Mutating an antibody Fv against an Enterococcus SMI1/KNR4 family protein

The target, an SMI1/KNR4 family protein from Enterococcus or possibly one domain of it, had this sequence: MRNGMLELTDRVGLDYYFVSLSTEKDSLVIRSLNNYCKPIDKAVKLAEIEELTFGAEGELDFICFDYEEEHYHFIDYGNHLMPFLSDILRPLSVSY

The starting antibody Fv had these sequences: VH: EVKLQESGPSLVKPSQTLSLTCSVTGDSVTSGLRSWIRQFPGNRLEYMGFVFRKDLTLYNPSLKSRISITRDTSKNQYYLDLNSVTTEDTAVYYCANHGYPYWGQGTTVTVSS VL: DIELTQSPATLSVTPGNSVSISCRASQSLTDDDDDLIIFWYQQKSHESPRLLIKYNNELESGIPSRFSGSGSGTDFTLSINSVETEDLAVYFCQQTQDLILTFGGGTKLEIK

Predicted structure:
Amino acid sequence: MRNGMLELTDRVGLDYYFVSLSTEKDSLVIRSLNNYCKPIDKAVKLAEIEELTFGAEGELDFICFDYEEEHYHFIDYGNHLMPFLSDILRPLSVSY
Amino acid sequence: EVKLQESGPSLVKPSQTLSLTCSVTGDSVTSGLRSWIRQFPGNRLEYMGFVFRKDLTLYNPSLKSRISITRDTSKNQYYLDLNSVTTEDTAVYYCANHGYPYWGQGTTVTVSS
Amino acid sequence: DIELTQSPATLSVTPGNSVSISCRASQSLTDDDDDLIIFWYQQKSHESPRLLIKYNNELESGIPSRFSGSGSGTDFTLSINSVETEDLAVYFCQQTQDLILTFGGGTKLEIK
């Protein structure tokens, strides 16, 4: 389980969430960090992730992907979110 | 090379608002979690909070009713406002990056009559 | 909040000897034993903190190899082998797993 910051873009717009990330079988589970944070509860099936990208923007490392018409943009704020997500998502990013 | 530089008054009277500026060079103010940290007499460090894109903020709950952290992207600066100060707010105030090891030089603020 | 307790508060050492500084977390900073997320800082008089060790055991670029970090679970240690007079400072641990960062109370290293 790993804490993170999620920039989520949907049909309505873009917003930020403070999240706790974990894995459950074949899914990435995304929940609010605590009861005082903006609520979010998502289960992202790993096999259905599209457009997976790893990168950096300024001094912030990020991982982003598309899932069910939403754009997920995770930000590593210095807590090793990148190694955590890389271990989960690396099989999906393998290219020829 | 990111550089963070604090500026503002060194003396503030009790009940007033402490207002500080952090000037960011070498990076955009929006490209990091722009934070404030203070150090009390006796060395104790306290994380105060950050500001990010779309003015997303996080504040230490101990300060939530008194603290405001804002930014101005056109000046590449971010700011601390701490309301209703007391002598217990006397500290060295640092601007810093959350998760990166860049700290400003710090600015000493004394709250005294 | 994750509370960090440092010990000792003050440490006196003769140059050339080795010392260890303890940092105890109120809850585990490791998840599945793979995630060490404690940072160590050195602060000399009238200076801002300087990063020594990141991610518990990674030496920051430019920091002498006599500094090292170790630990797991709730207990973490900063070690200084063969202390030099320039190591006179206060040392802090910091957790970065939570968004609200917390710091240890500091350990003042004095040179005899």

The site combined strand residues, including Met5, Tyr16, Phe18 and Leu60, with loops carrying Tyr36, Glu59 and the stretch from Asp76 to His80. Antibody residues are marked VH or VL and numbered sequentially along each chain; unmarked residues belong to the target. All structures, and all verdicts on whether binding rose, fell or held, were computed rather than measured.

Round 1 changed VL Thr96 to Ser in CDR-L3, where the threonine only grazed Tyr77, Gly78 and Asn79. The predicted effect relative to the starting design was positive. Serine formed a hydrogen bond to the Gly78 backbone, so dropping the methyl group may have eased the approach to this loop. The mutation was kept.

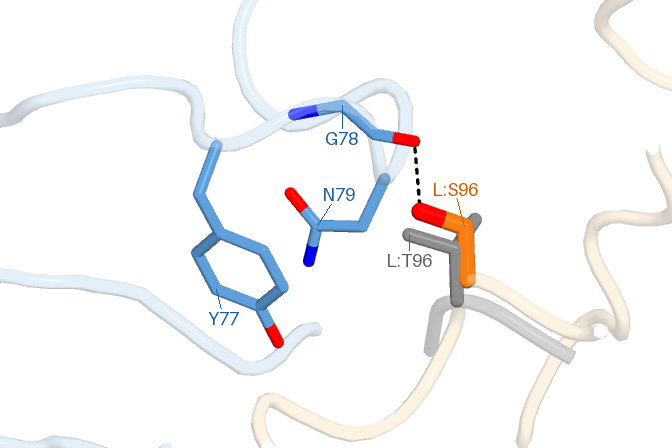
VL Thr96 to Ser beside Tyr77, Gly78 and Asn79, with the old side chain gray, the new one orange and target residues blue. Here and below, any dashes link polar atoms that lie close in one sampled model; the text counts only contacts that most of the models share.

Round 2 combined VH Leu56 to Phe, VH Gly99 to Asn and VL Gln97 to Tyr. The CDR-H2 leucine had rested on Tyr16 and Phe18, the CDR-H3 glycine had brushed Tyr77, and the CDR-L3 glutamine had made a backbone hydrogen bond to Tyr77. Together they had a positive predicted effect against the best design so far. VH Phe56 lay against Met5, Tyr16 and Cys37, while VH Asn99 met Leu60 and Tyr77. VL Tyr97 kept the backbone bond, added another to Asn3 and packed against that residue. VH Arg53 also gained a salt bridge with Glu7 and a hydrogen bond to His73. Larger side chains probably filled the interface better, though no single mutation could be credited. All three were carried forward.

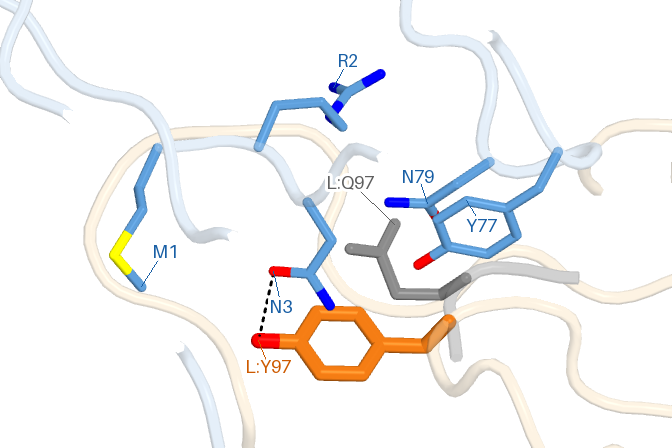
VL Gln97 to Tyr with Met1, Arg2, Asn3, Tyr77 and Asn79.

Round 3 changed VL Leu29 to Ile, at a CDR-L1 position with no lasting target contact. The predicted effect was neutral. Isoleucine found no partner either, as might be expected of a similar side chain away from the interface, and leucine stayed.

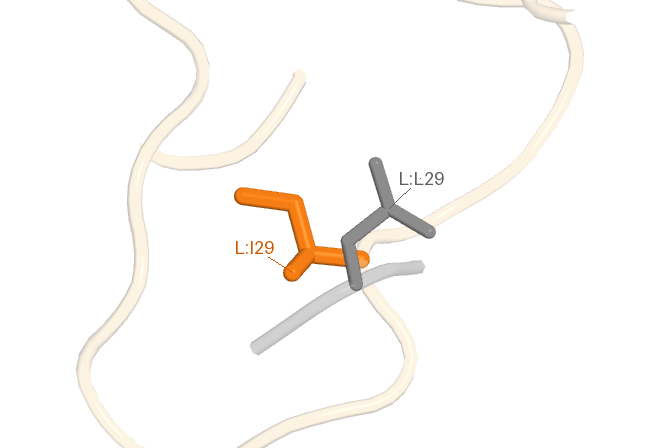
VL Leu29 to Ile, with no target residue near enough to draw.

Round 4 tried VL Asp33 to Met, another CDR-L1 position without a steady contact. Predicted binding hardly moved. Methionine reached Met1, while VH Val2 left Glu59 and VL Leu99 left Tyr36. Touching a chain terminus, which is often mobile, may be worth little. The mutation was not adopted.

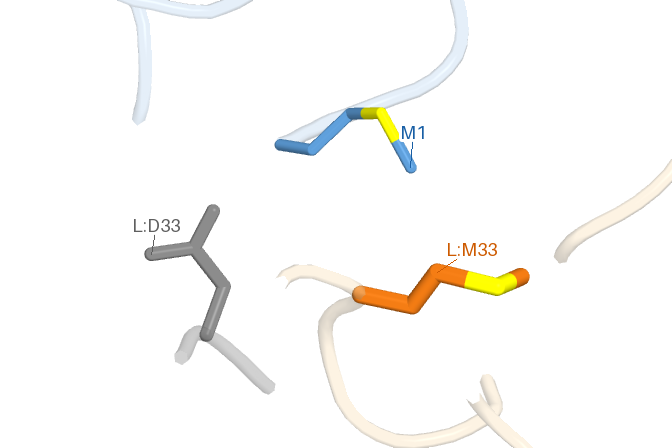
VL Asp33 to Met near Met1, with the old binder laid onto the new pose.

In round 5, VL Asp98 to Leu replaced a CDR-L3 residue that both hydrogen-bonded to Tyr36 and packed against it. Here the predicted effect was negative. Leucine only skimmed Asn3 and Tyr77, and VH Leu58 and VL Leu99 lost Tyr36 too. Aspartate probably helped hold that tyrosine through a bond that a hydrocarbon side chain cannot make, and it was retained.

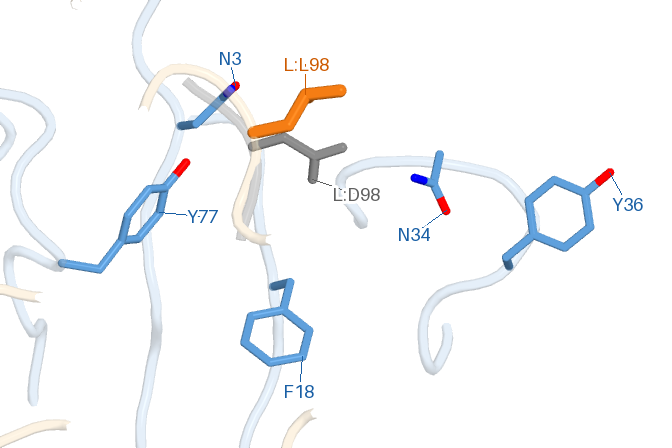
VL Asp98 to Leu with Asn3, Phe18, Asn34, Tyr36 and Tyr77.

Round 6 changed its neighbor, VL Leu99 to Pro. The leucine had sat against Phe18, Tyr36 and Tyr77. The predicted effect proved positive. Proline kept all three partners, while VH Phe50 and VH Phe56 gained contact with Phe18, and VH Leu33 with Tyr77. Its compact ring may have suited the aromatic cluster, stiffened the loop and let VH settle closer. Proline joined the best design so far.

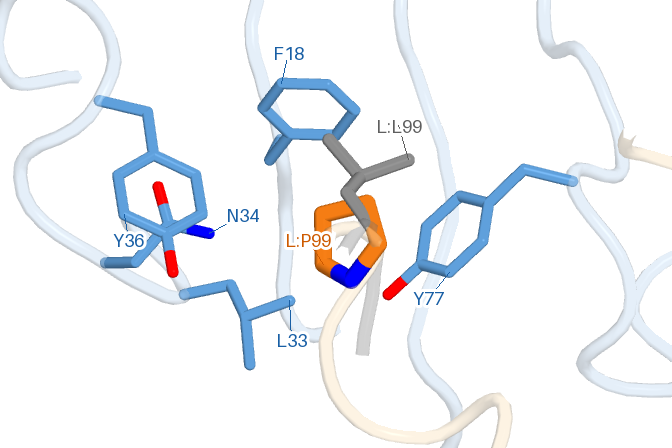
VL Leu99 to Pro among Phe18, Leu33, Asn34, Tyr36 and Tyr77.

Round 7 brought together VH Leu33 to Thr, VH Phe56 to Trp and VL Tyr55 to Phe. The CDR-H1 leucine had touched Met5 and Tyr77, the phenylalanine Met5, Tyr16, Phe18 and Cys37, and the CDR-L2 tyrosine His80. The predicted effect was strongly negative. VH Thr33 lost both partners and scarcely reached Leu60, VH Trp56 lost Cys37, and VL Phe55 covered Gly78, Asn79 and His80. Packing on Tyr36 also thinned. A small polar residue and a bulkier ring may have disturbed the hydrophobic fit, but the mutations were not separated. All were discarded.

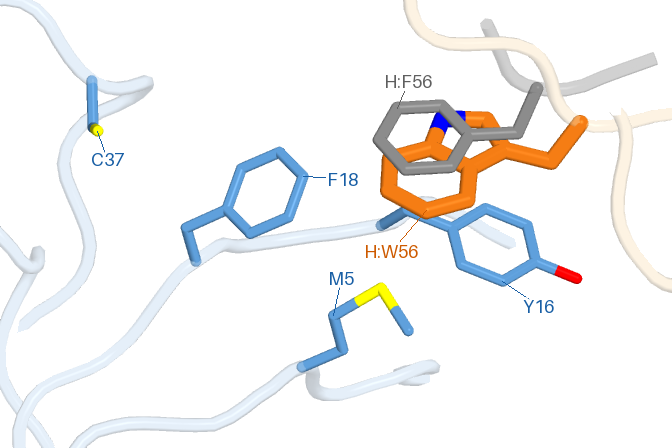
VH Phe56 to Trp with Met5, Tyr16, Phe18 and Cys37.

Round 8 tested VL Tyr97 to His. The tyrosine had packed against the target's Asn3 and Leu33, with backbone hydrogen bonds to Asn3 and Tyr77. A negative predicted effect followed. Histidine preserved the bonds but lost the packing, suggesting that the larger ring contributed something beyond the backbone. Tyrosine remained.

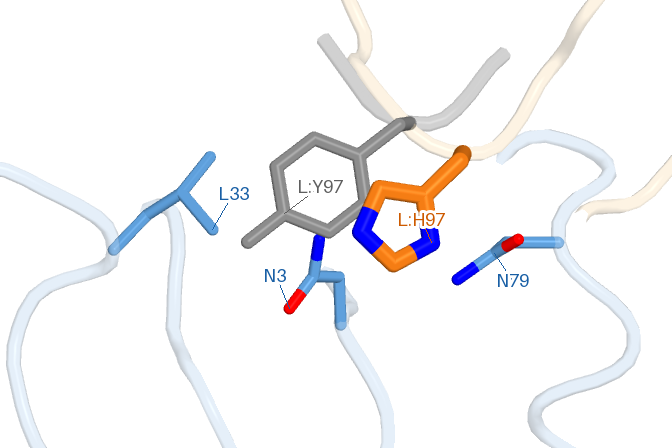
VL Tyr97 to His near Asn3, Leu33 and Asn79.

Round 9 combined VH Asn99 to Ile, VL Asp98 to Met and VL Pro99 to Tyr. The asparagine had touched Leu60 and Tyr77 and hydrogen-bonded to the Asp76 backbone, the aspartate had held Tyr36, and the proline had met Phe18, Tyr36 and Tyr77. For the set, the predicted effect was negative. VH Ile99 added Gly78 but gave up the hydrogen bond. Both new VL residues touched the target's Leu33 instead of Tyr36. Those losses plausibly outweighed new bonds from VL Asp35 to Arg2 and His80, although individual effects were unresolved. None was kept.

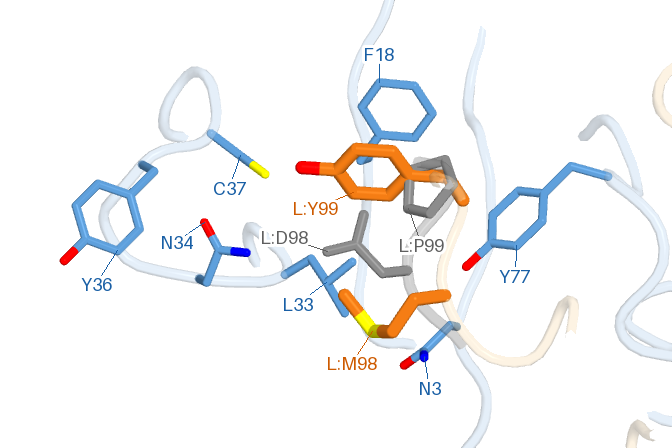
VL Pro99 to Tyr and VL Asp98 to Met with Asn3, Phe18, Leu33, Asn34, Tyr36, Cys37 and Tyr77.

Round 10 changed VH Tyr102 to Lys in CDR-H3, where the ring had leaned on Glu59. The mutation was neutral in the prediction. Despite its opposite charge, lysine made no steady contact with the glutamate or anything else, so the original packing apparently mattered little. Tyrosine was left in place.

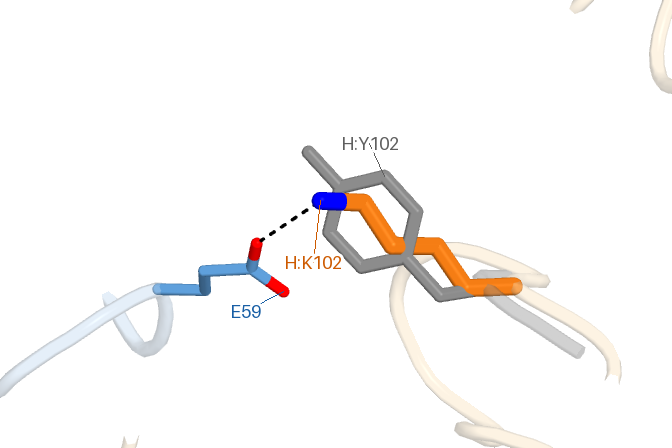
VH Tyr102 to Lys near Glu59.

Round 11 tried VL Pro99 to Gln, replacing the ring that lay against Phe18, Tyr36 and Tyr77. The predicted effect came out negative. Glutamine kept Phe18 and hydrogen-bonded to Asn34, but lost both tyrosines. A flexible polar side chain seemed a poor match for this aromatic cluster, and proline stayed.

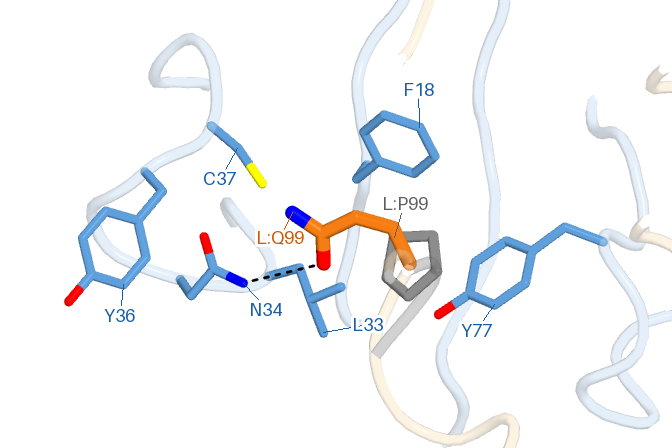
VL Pro99 to Gln with Phe18, Leu33, Asn34, Tyr36, Cys37 and Tyr77.

In round 12, VH Lys54 to His altered a CDR-H2 residue lying along Leu14 and Tyr16. The predicted effect was negligible. Histidine kept Leu14 and traded packing on Tyr16 for a hydrogen bond, apparently an even exchange. Lysine was retained.

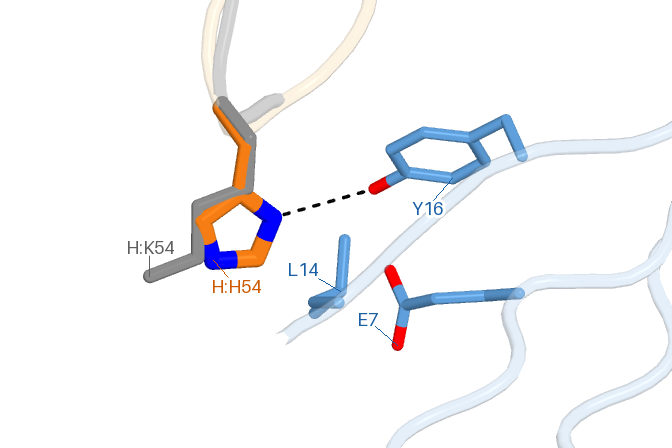
VH Lys54 to His with Glu7, Leu14 and Tyr16.

Round 13 made three VL mutations: Asp35 to Thr, Phe39 to Leu and Tyr55 to Leu. The aspartate had no regular partner, the phenylalanine had covered Gly78, and the tyrosine had touched His80. Their joint predicted effect was negative. VL Thr35 remained unengaged, VL Leu39 lost Gly78, and VL Leu55 still reached His80. Removing two aromatic rings may have loosened the fit around this loop, though no one mutation could be blamed. The set was dropped.

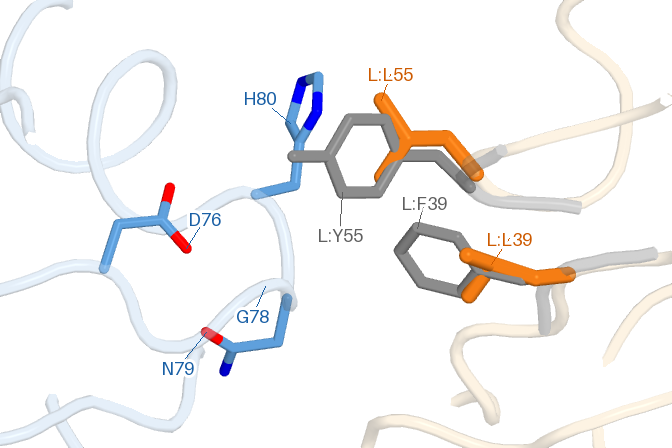
VL Tyr55 to Leu and VL Phe39 to Leu beside Asp76, Gly78, Asn79 and His80.

Round 14 changed VH Tyr102 to His, again replacing the ring against Glu59. Predicted binding stayed about level. Histidine preserved the packing and added a hydrogen bond to Glu59. As with lysine, the position seemed tolerant, perhaps because water competes for this glutamate. The mutation was not kept.

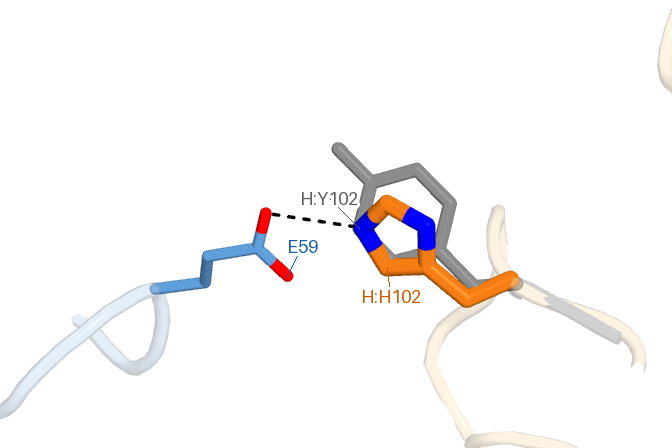
VH Tyr102 to His beside Glu59.

Round 15 tested VH Asn97 to Asp, at a CDR-H3 position that had hydrogen-bonded to Glu59. The predicted effect was neutral. Aspartate lost the bond, but VH Tyr100 took up contact with Glu59, and VH Asp27 no longer sat near its like charge. These shifts may have cancelled out, and asparagine stayed.

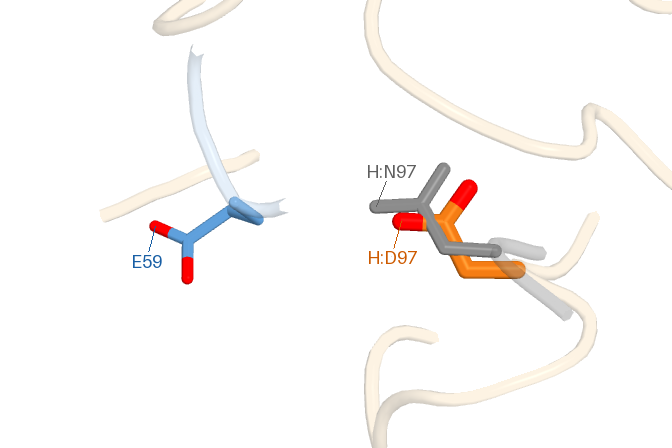
VH Asn97 to Asp near Glu59.

The best design overall came from round 6 and carried VH Leu56 to Phe, VH Gly99 to Asn, VL Thr96 to Ser, VL Gln97 to Tyr and VL Leu99 to Pro. Their predicted effect relative to the start was strongly positive, and the interface was modelled with confidence.

Its sequences were: VH: EVKLQESGPSLVKPSQTLSLTCSVTGDSVTSGLRSWIRQFPGNRLEYMGFVFRKDFTLYNPSLKSRISITRDTSKNQYYLDLNSVTTEDTAVYYCANHNYPYWGQGTTVTVSS VL: DIELTQSPATLSVTPGNSVSISCRASQSLTDDDDDLIIFWYQQKSHESPRLLIKYNNELESGIPSRFSGSGSGTDFTLSINSVETEDLAVYFCQQSYDPILTFGGGTKLEIK

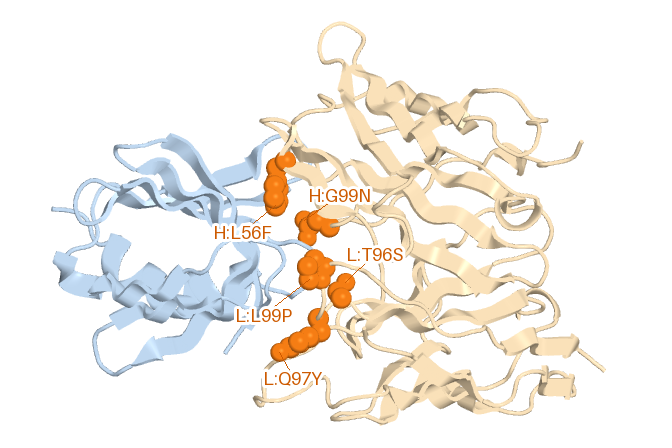
The whole final complex, with the target pale blue, the binder pale orange and side chains that differ from the start as orange spheres.

For this target, the predictions favored hydrophobic cover over Met5, Tyr16, Phe18 and Leu60, supplied by VH Leu33, Phe50, Phe52, Phe56 and Leu58, with VH Arg53 pairing with Glu7 and Glu57. In CDR-L3 they favored a small serine at VL 96, a large aromatic at VL 97, aspartate at VL 98 to bond with Tyr36, and proline at VL 99 against Phe18, Tyr36 and Tyr77. The best design also held the Asp76 to His80 loop through backbone hydrogen bonds from VH His98 and VH Asn99 and the rings of VL Phe39 and VL Tyr55, though these were never tested singly.

The predictions argued against a hydrophobic side chain at VL 98, a smaller ring at VL 97 and a flexible polar residue at VL 99. Every losing variant gave up some contact with Tyr36, making it the residue most worth watching. Extra contacts with Met1 or Glu59 offered little predicted gain.